Side chains at the interface of a minibinder and a TfoX domain protein

The target was a TfoX N-terminal domain-containing protein from Moraxella, possibly a single domain of it: MSNDFVRFIQDEMGDYYKLTYKKMFGEHCLFYGDKLIAIITADDEIFVKVDGQTRHEFAQAGAHSYTYVAQGKQRVMHYMSVLSEVIDGLDELVRWFQLGVKALKSADG

The starting design was an 89-residue minibinder: LKALFEQIMDQAHSGAIQKRAVEAFAKLMNFVAEVEENEEAMEKNPGDKKLIARHSARIAVLNKKIEAEGKIVRVKLKSTLAEVHRLNS

The two are predicted to dock like this:
Amino acid sequence: MSNDFVRFIQDEMGDYYKLTYKKMFGEHCLFYGDKLIAIITADDEIFVKVDGQTRHEFAQAGAHSYTYVAQGKQRVMHYMSVLSEVIDGLDELVRWFQLGVKALKSADG
Amino acid sequence: LKALFEQIMDQAHSGAIQKRAVEAFAKLMNFVAEVEENEEAMEKNPGDKKLIARHSARIAVLNKKIEAEGKIVRVKLKSTLAEVHRLNS
């Protein structure tokens, strides 16, 4: 299930961005070059890299942040969800990944 | 272990550091993949008690290797996270 979904995402984005992936802890990490642009969970939810500017667009769309627990404390990663119905629309998916690329470049400072 | 990885991937600004964190798992992921191969072989041959016993024994060895390698990976990730914090300071 998750491998088919991850391959679908990779294939659909392939004409726009060369993405690679690695399965880690039951989830898939998607890379743009050497940088982590997205996490795809076992439930096929996509979380895309955000920064202080792009997170507002994700929040307006109703996205939620990827969270994890470290040292007994819940922490928030700078990755936000993409709605499932957007995943089937290539043009919309590309737009959200474009925001992810923008966020990765702003972190290059 | 997962939490250390997530901290590094979120906080690192360098793709080289992120790649190094992923690469630290290479040996561990190979052991996990071998466990999955043994489990699949057992599922395909449920009535072959000798084959199941052999694969089960291999899985037990692999689980011990996974535990040991996990400790090595934890040390590597702690060092990497410390480097991320120094670079971000």

The site lay across the target's strands and adjoining loops. It offered nonpolar and aromatic side chains, including M24, F25, F31, L36, Y66, Y68 and M77, among polar ones such as E27, K35 and H78. The binder met this surface with its first two helices. All structures and binding changes described here were computed, and none was measured. Each step was compared with the baseline, the best design up to that point.

Step 1 made the binder edits L1A, E6R and V22A, and ranked lower. E6 had sat near the like charge of target E27, so arginine might have seemed a good match, but V22A also trimmed a side chain resting against target K22 and F31. No reliable bound structure emerged to tell these effects apart.

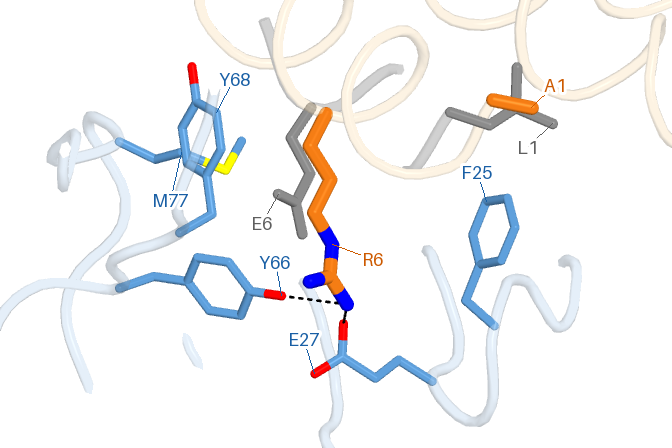
E6R and L1A near target F25, E27 and Y66, with old side chains gray, new ones orange and target residues blue. Each close-up shows one of several predicted models, with close polar atoms joined by dashes; some don't hold up in repeat predictions, and the text doesn't count them.

Step 2, D10V with V22D, was predicted to weaken binding greatly. Binder D10 had hydrogen-bonded to both the backbone and side chain of target H78, which a valine side chain cannot do, and V22D put a charge where nonpolar contact had been. Either could have been costly, though the binder's placement was uncertain.

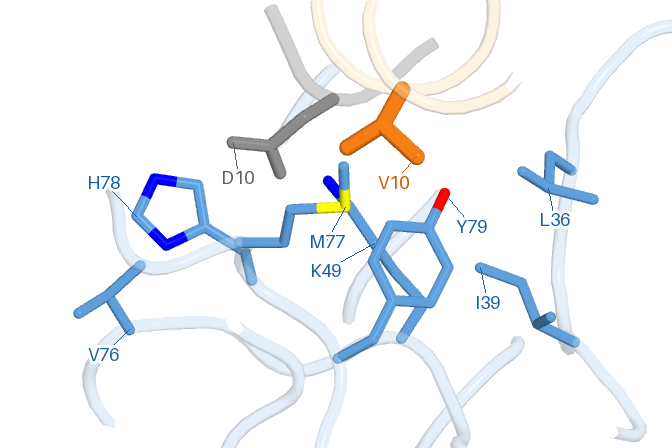
D10V beside target M77, H78 and Y79.

Step 3 combined K2V and M29Q, giving a poorer predicted binder. K2 had formed a salt bridge with target E27, whereas M29 only grazed target K23. Losing the bridge was a plausible cause, but there was no dependable structure to confirm it.

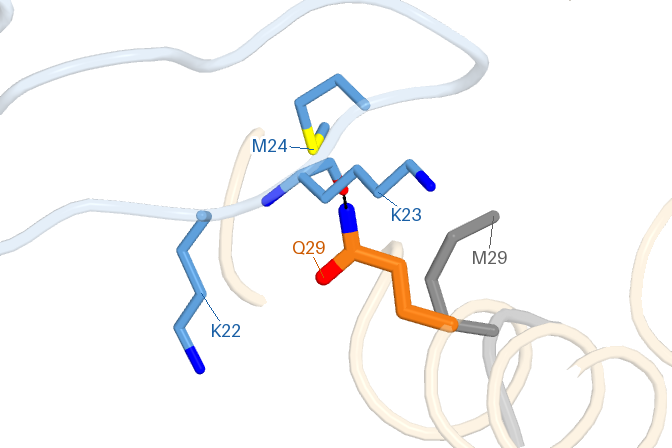
M29Q near target K22, K23 and M24.

In step 4, E6D, Q7R and D10Y together ranked lower. The original residues had lain along target Y68, M77 and H78, with hydrogen bonds to Y66 and H78. The variant could not be placed with confidence, leaving each edit's share unknown.

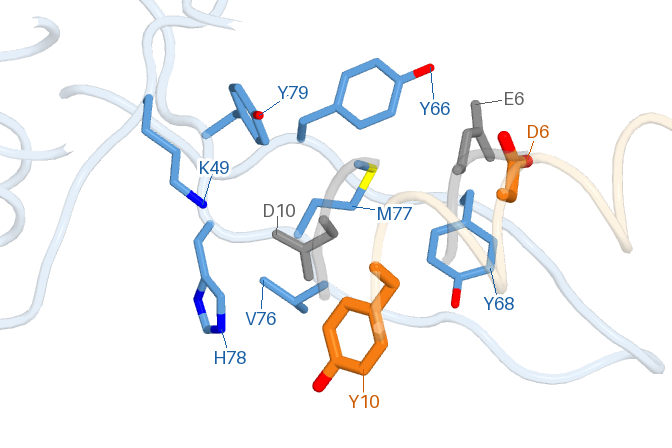
D10Y and E6D with target Y66, Y68, M77 and H78.

Step 5, A3M with M9F, was predicted to weaken binding. A3 had touched target A70, and M9 had fitted against target F31 and L36. Bulkier replacements may have crowded these spots, although the new arrangement was unresolved.

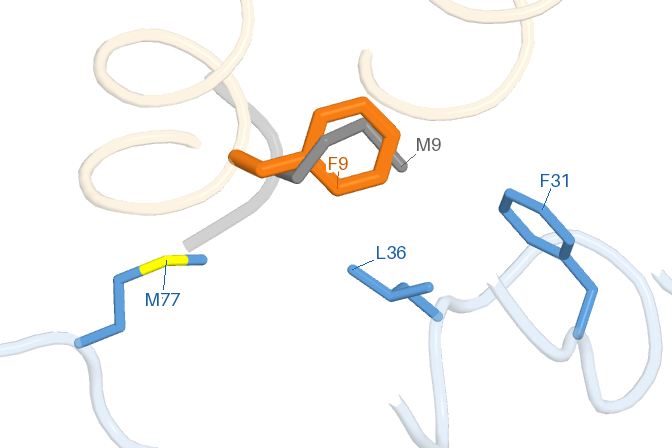
M9F beside target F31, L36 and M77.

Step 6 introduced E6M and Q18E and ranked about level, so the starting design remained the baseline. Methionine removed the like charge near target E27 and reached target I39, while E18 lacked the hydrogen bond Q18 had made to the backbone of target L36. A gain and a loss may have cancelled.

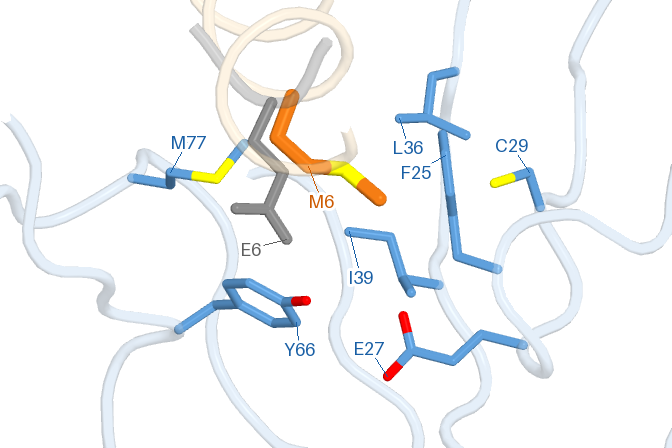
E6M among target E27, I39, Y66 and M77.

Step 7 paired A3E with E6F and ranked far higher. F6 nestled among target C29, I39, Y66, Y68 and M77, while E3 added contact with target Y68 and binder K2 gained a hydrogen bond to target Y66. Filling a largely nonpolar hollow and removing an acid from beside target E27 probably helped, though neither edit was tested alone. Both were carried forward.

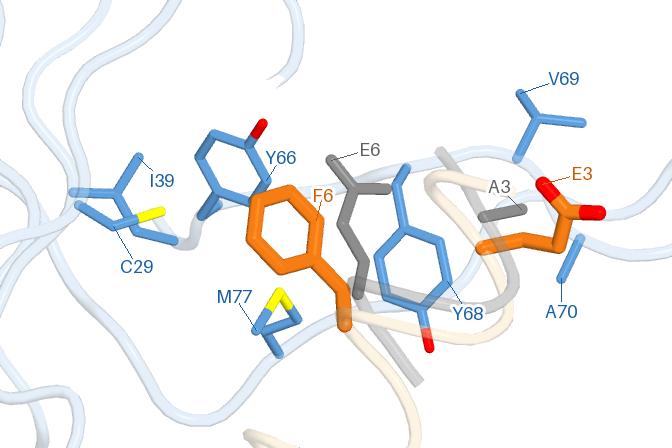
E6F and A3E with target C29, I39, Y66, Y68, A70 and M77.

Step 8, K2W with Q18V, produced a much poorer predicted binder. The edits removed the groups behind K2's bonds to target E27 and Y66 and Q18's bond to the target L36 backbone. These polar links may have helped position the binder, which now had no well-defined placement.

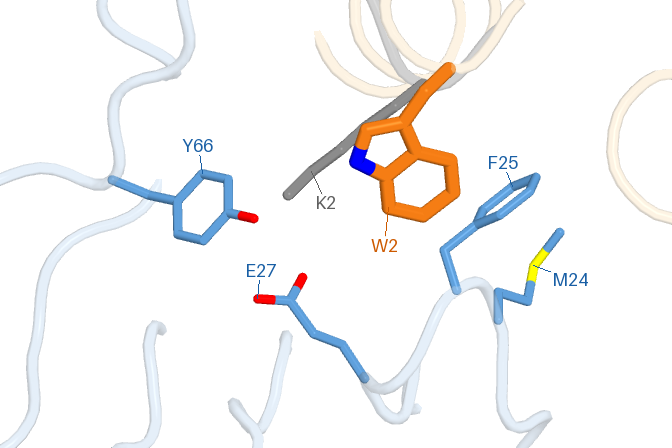
K2W near target F25, E27 and Y66.

In step 9, F6H and S14V were predicted to weaken binding sharply. H6 hydrogen-bonded to target Y66 but gave up target C29 and I39, and binder K2 lost its salt bridge. Binder S14 had only brushed the target, so the likelier explanation was that a smaller, more polar ring suited the hollow poorly.

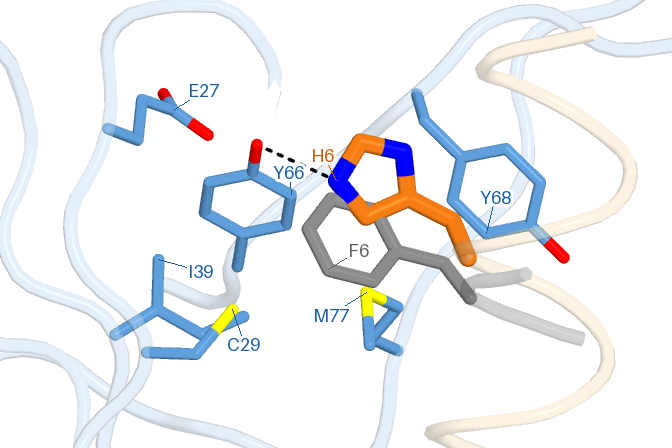
F6H among target C29, I39, Y66, Y68 and M77.

Step 10, M9R with D10F, ranked far lower. It put a charge where M9 had met target L36, and removed the aspartate that bonded to target H78 and, in this baseline, K49. Both were plausible liabilities, but the new contacts could not be established.

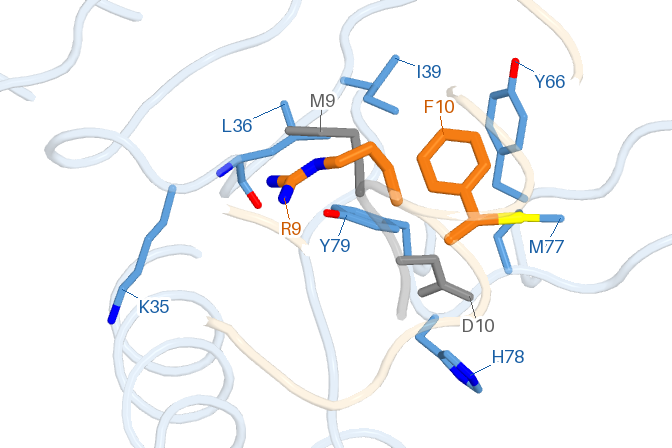
D10F and M9R near target L36, M77 and H78.

Step 11 brought together E3A, F25S and R74E and was predicted to strengthen binding. A3 only skimmed target Y68 and V69, binder S25 kept contact with target F25 but not M24, and binder position 74 had no lasting target contact before or after. Binder F6 meanwhile gained target E27 and L36 and lost Y66. These contacts did not clearly explain the improvement. All three edits entered the baseline.

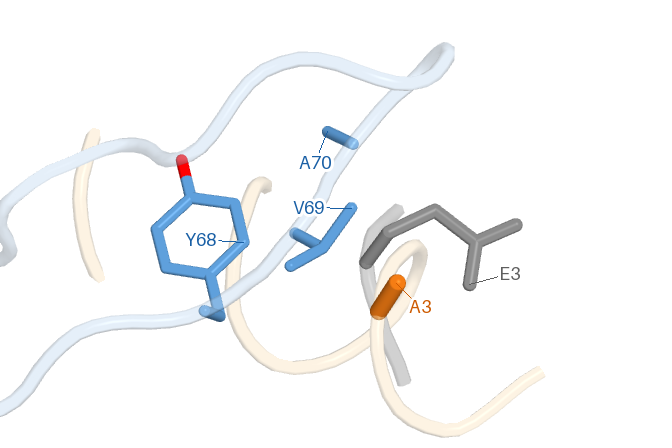
E3A beside target Y68, V69 and A70.

Step 12, H85N with R86V, left predicted binding essentially unchanged. Both positions lay on the binder's third helix and made no sustained contact with the target in either form. The edits were not kept.

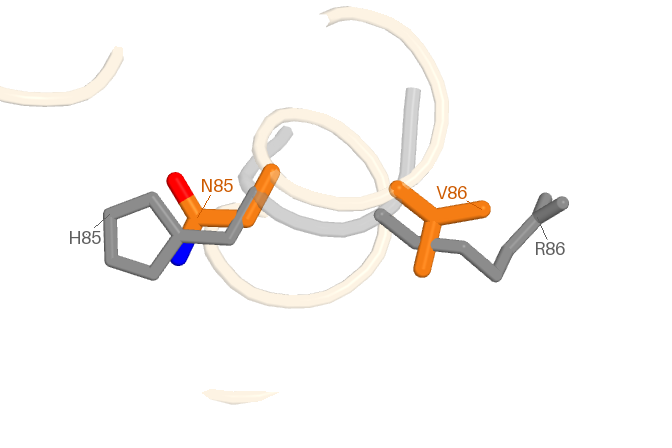
H85N and R86V, with no target residue close enough to draw.

Step 13 combined F6L and K19T and gave a better predicted binder. L6 lay against target Y66, Y68 and M77, while binder F5 picked up target C29 and binder M9 regained target F31. T19 had much less contact with target D34 than the lysine had. Leucine may have let its neighbours settle more closely, but its effect was not isolated. This pair joined the baseline.

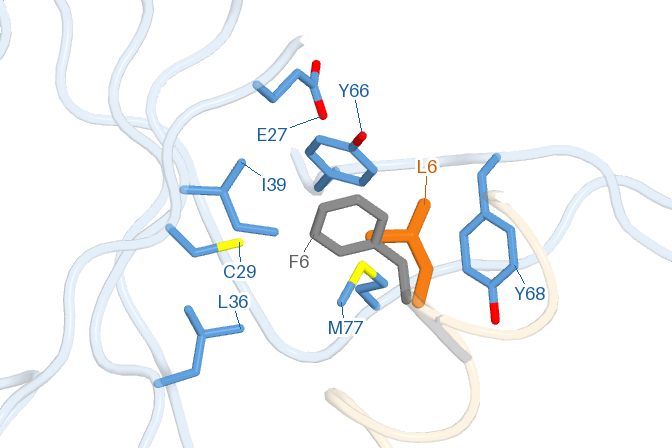
F6L among target C29, I39, Y66, Y68 and M77.

In step 14, L6V with D10F ranked far lower. The binder shifted, V6 kept only a glancing contact with target E27, and binder A3 and Q7 left target Y68. F10 found target I39, F47, M77 and Y79, but this nonpolar contact apparently could not make up for the lost leucine contacts and hydrogen bonds to target H78.

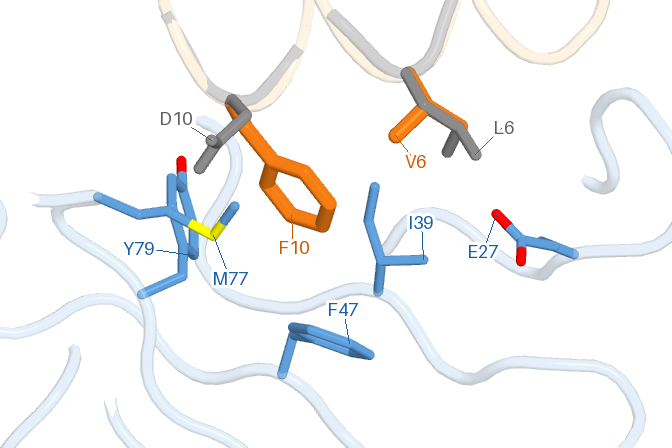
D10F and L6V near target E27, I39, F47, M77 and Y79, with the old binder overlaid on the new pose.

Step 15, comprising L6F, H13N and V22T, was predicted to weaken binding. F6 traded target Y66 and Y68 for C29 and I39, and binder F5 lost target C29, partly reversing step 13. T22 lost target K22, while N13 made a backbone hydrogen bond to target K35. The result fitted a preference for leucine without proving one.

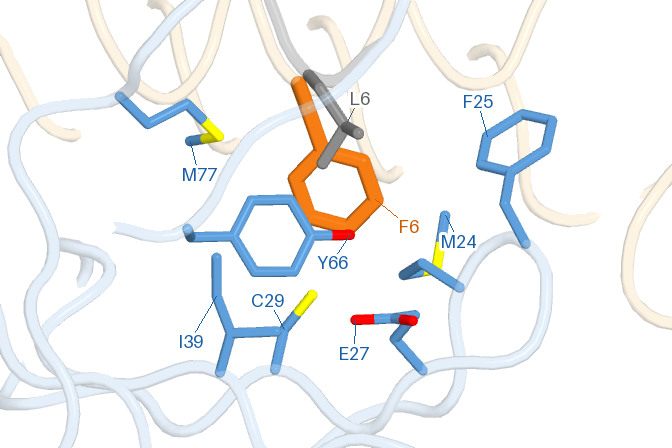
L6F with target C29, I39, Y66 and M77.

Step 16, D10W with S25F, yielded a much poorer predicted binder, for which no trustworthy complex was obtained. Earlier baselines had accommodated phenylalanine at binder position 25, so suspicion fell mainly on the bulky tryptophan replacing the partner of target H78.

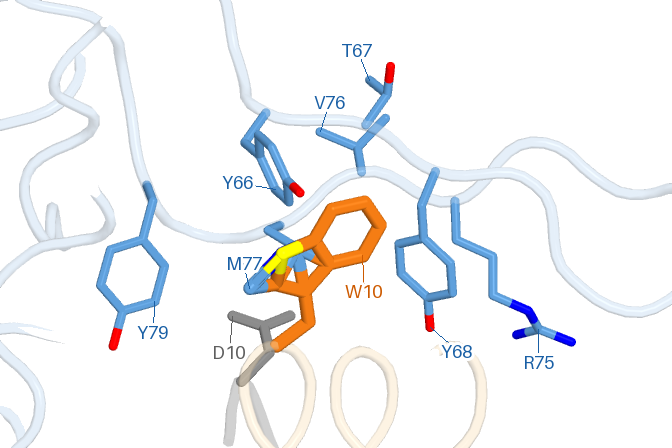
D10W near target Y68, V76, M77 and Y79.

Step 17 paired L6V with D10A and ranked far lower. V6 retained target Y68 but lost Y66 and M77, and A10 touched target Y68 and M77 without bonding to H78. Since both side chains shrank, missing interactions seemed a better explanation than crowding.

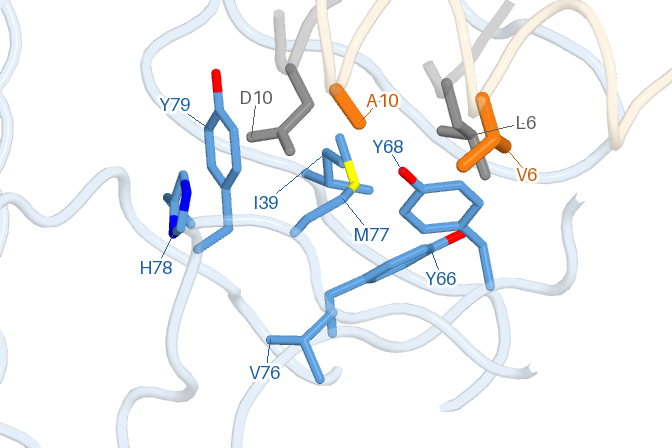
D10A and L6V with target Y66, Y68, M77 and H78.

In step 18, T19H and M29W were predicted to weaken binding greatly. H19 leaned on target D34, and W29 met target M24 and F25 just as the methionine had. The contacts did not account for the drop.

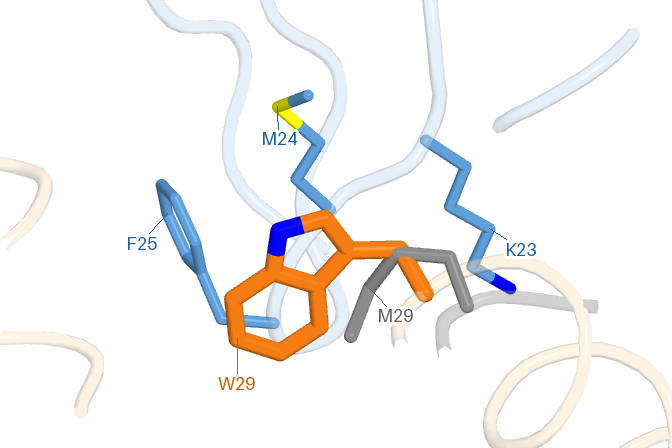
M29W beside target K23, M24 and F25.

The best design overall came from step 13. It differed from the start by E6L, K19T, F25S and R74E, ranked far higher, and had a confidently predicted interface: LKALFLQIMDQAHSGAIQTRAVEASAKLMNFVAEVEENEEAMEKNPGDKKLIARHSARIAVLNKKIEAEGKIVEVKLKSTLAEVHRLNS

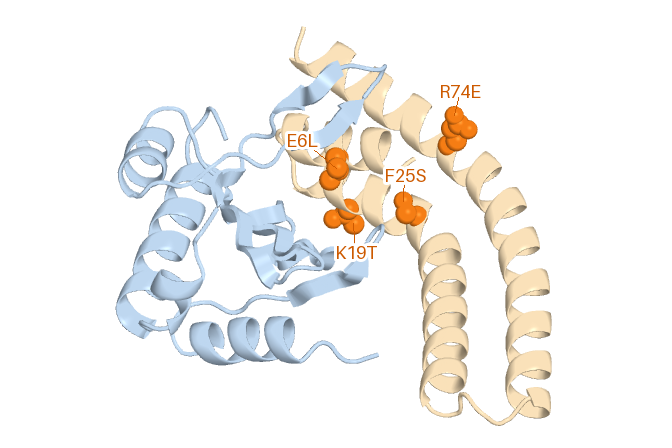
The final complex, with the target pale blue, the binder pale orange and side chains that differ from the start as orange spheres.

Against this target, the predictions favored a nonpolar face on the binder's first helix: F5 against target M24, F25 and C29, position 6 against target Y66, Y68 and M77, and M9 against target F31 and L36. The best-ranked designs had leucine or phenylalanine at position 6, while those given valine or histidine there fared much worse, always alongside another edit. On the second helix, binder V22 and M29 extended the nonpolar surface over target M24, F25 and F31, and small side chains sufficed at binder positions 3 and 25.

Around that core, the predictions favored keeping specific polar partners: binder K2 for target E27, binder Q18 for the target L36 backbone, and especially binder D10 for target H78. Every variant that replaced D10 ranked lower, although none changed it alone. They argued against exchanging these polar residues for hydrophobic ones, placing charges at binder positions 9 or 22, or adding aromatic bulk at binder positions 9 or 29.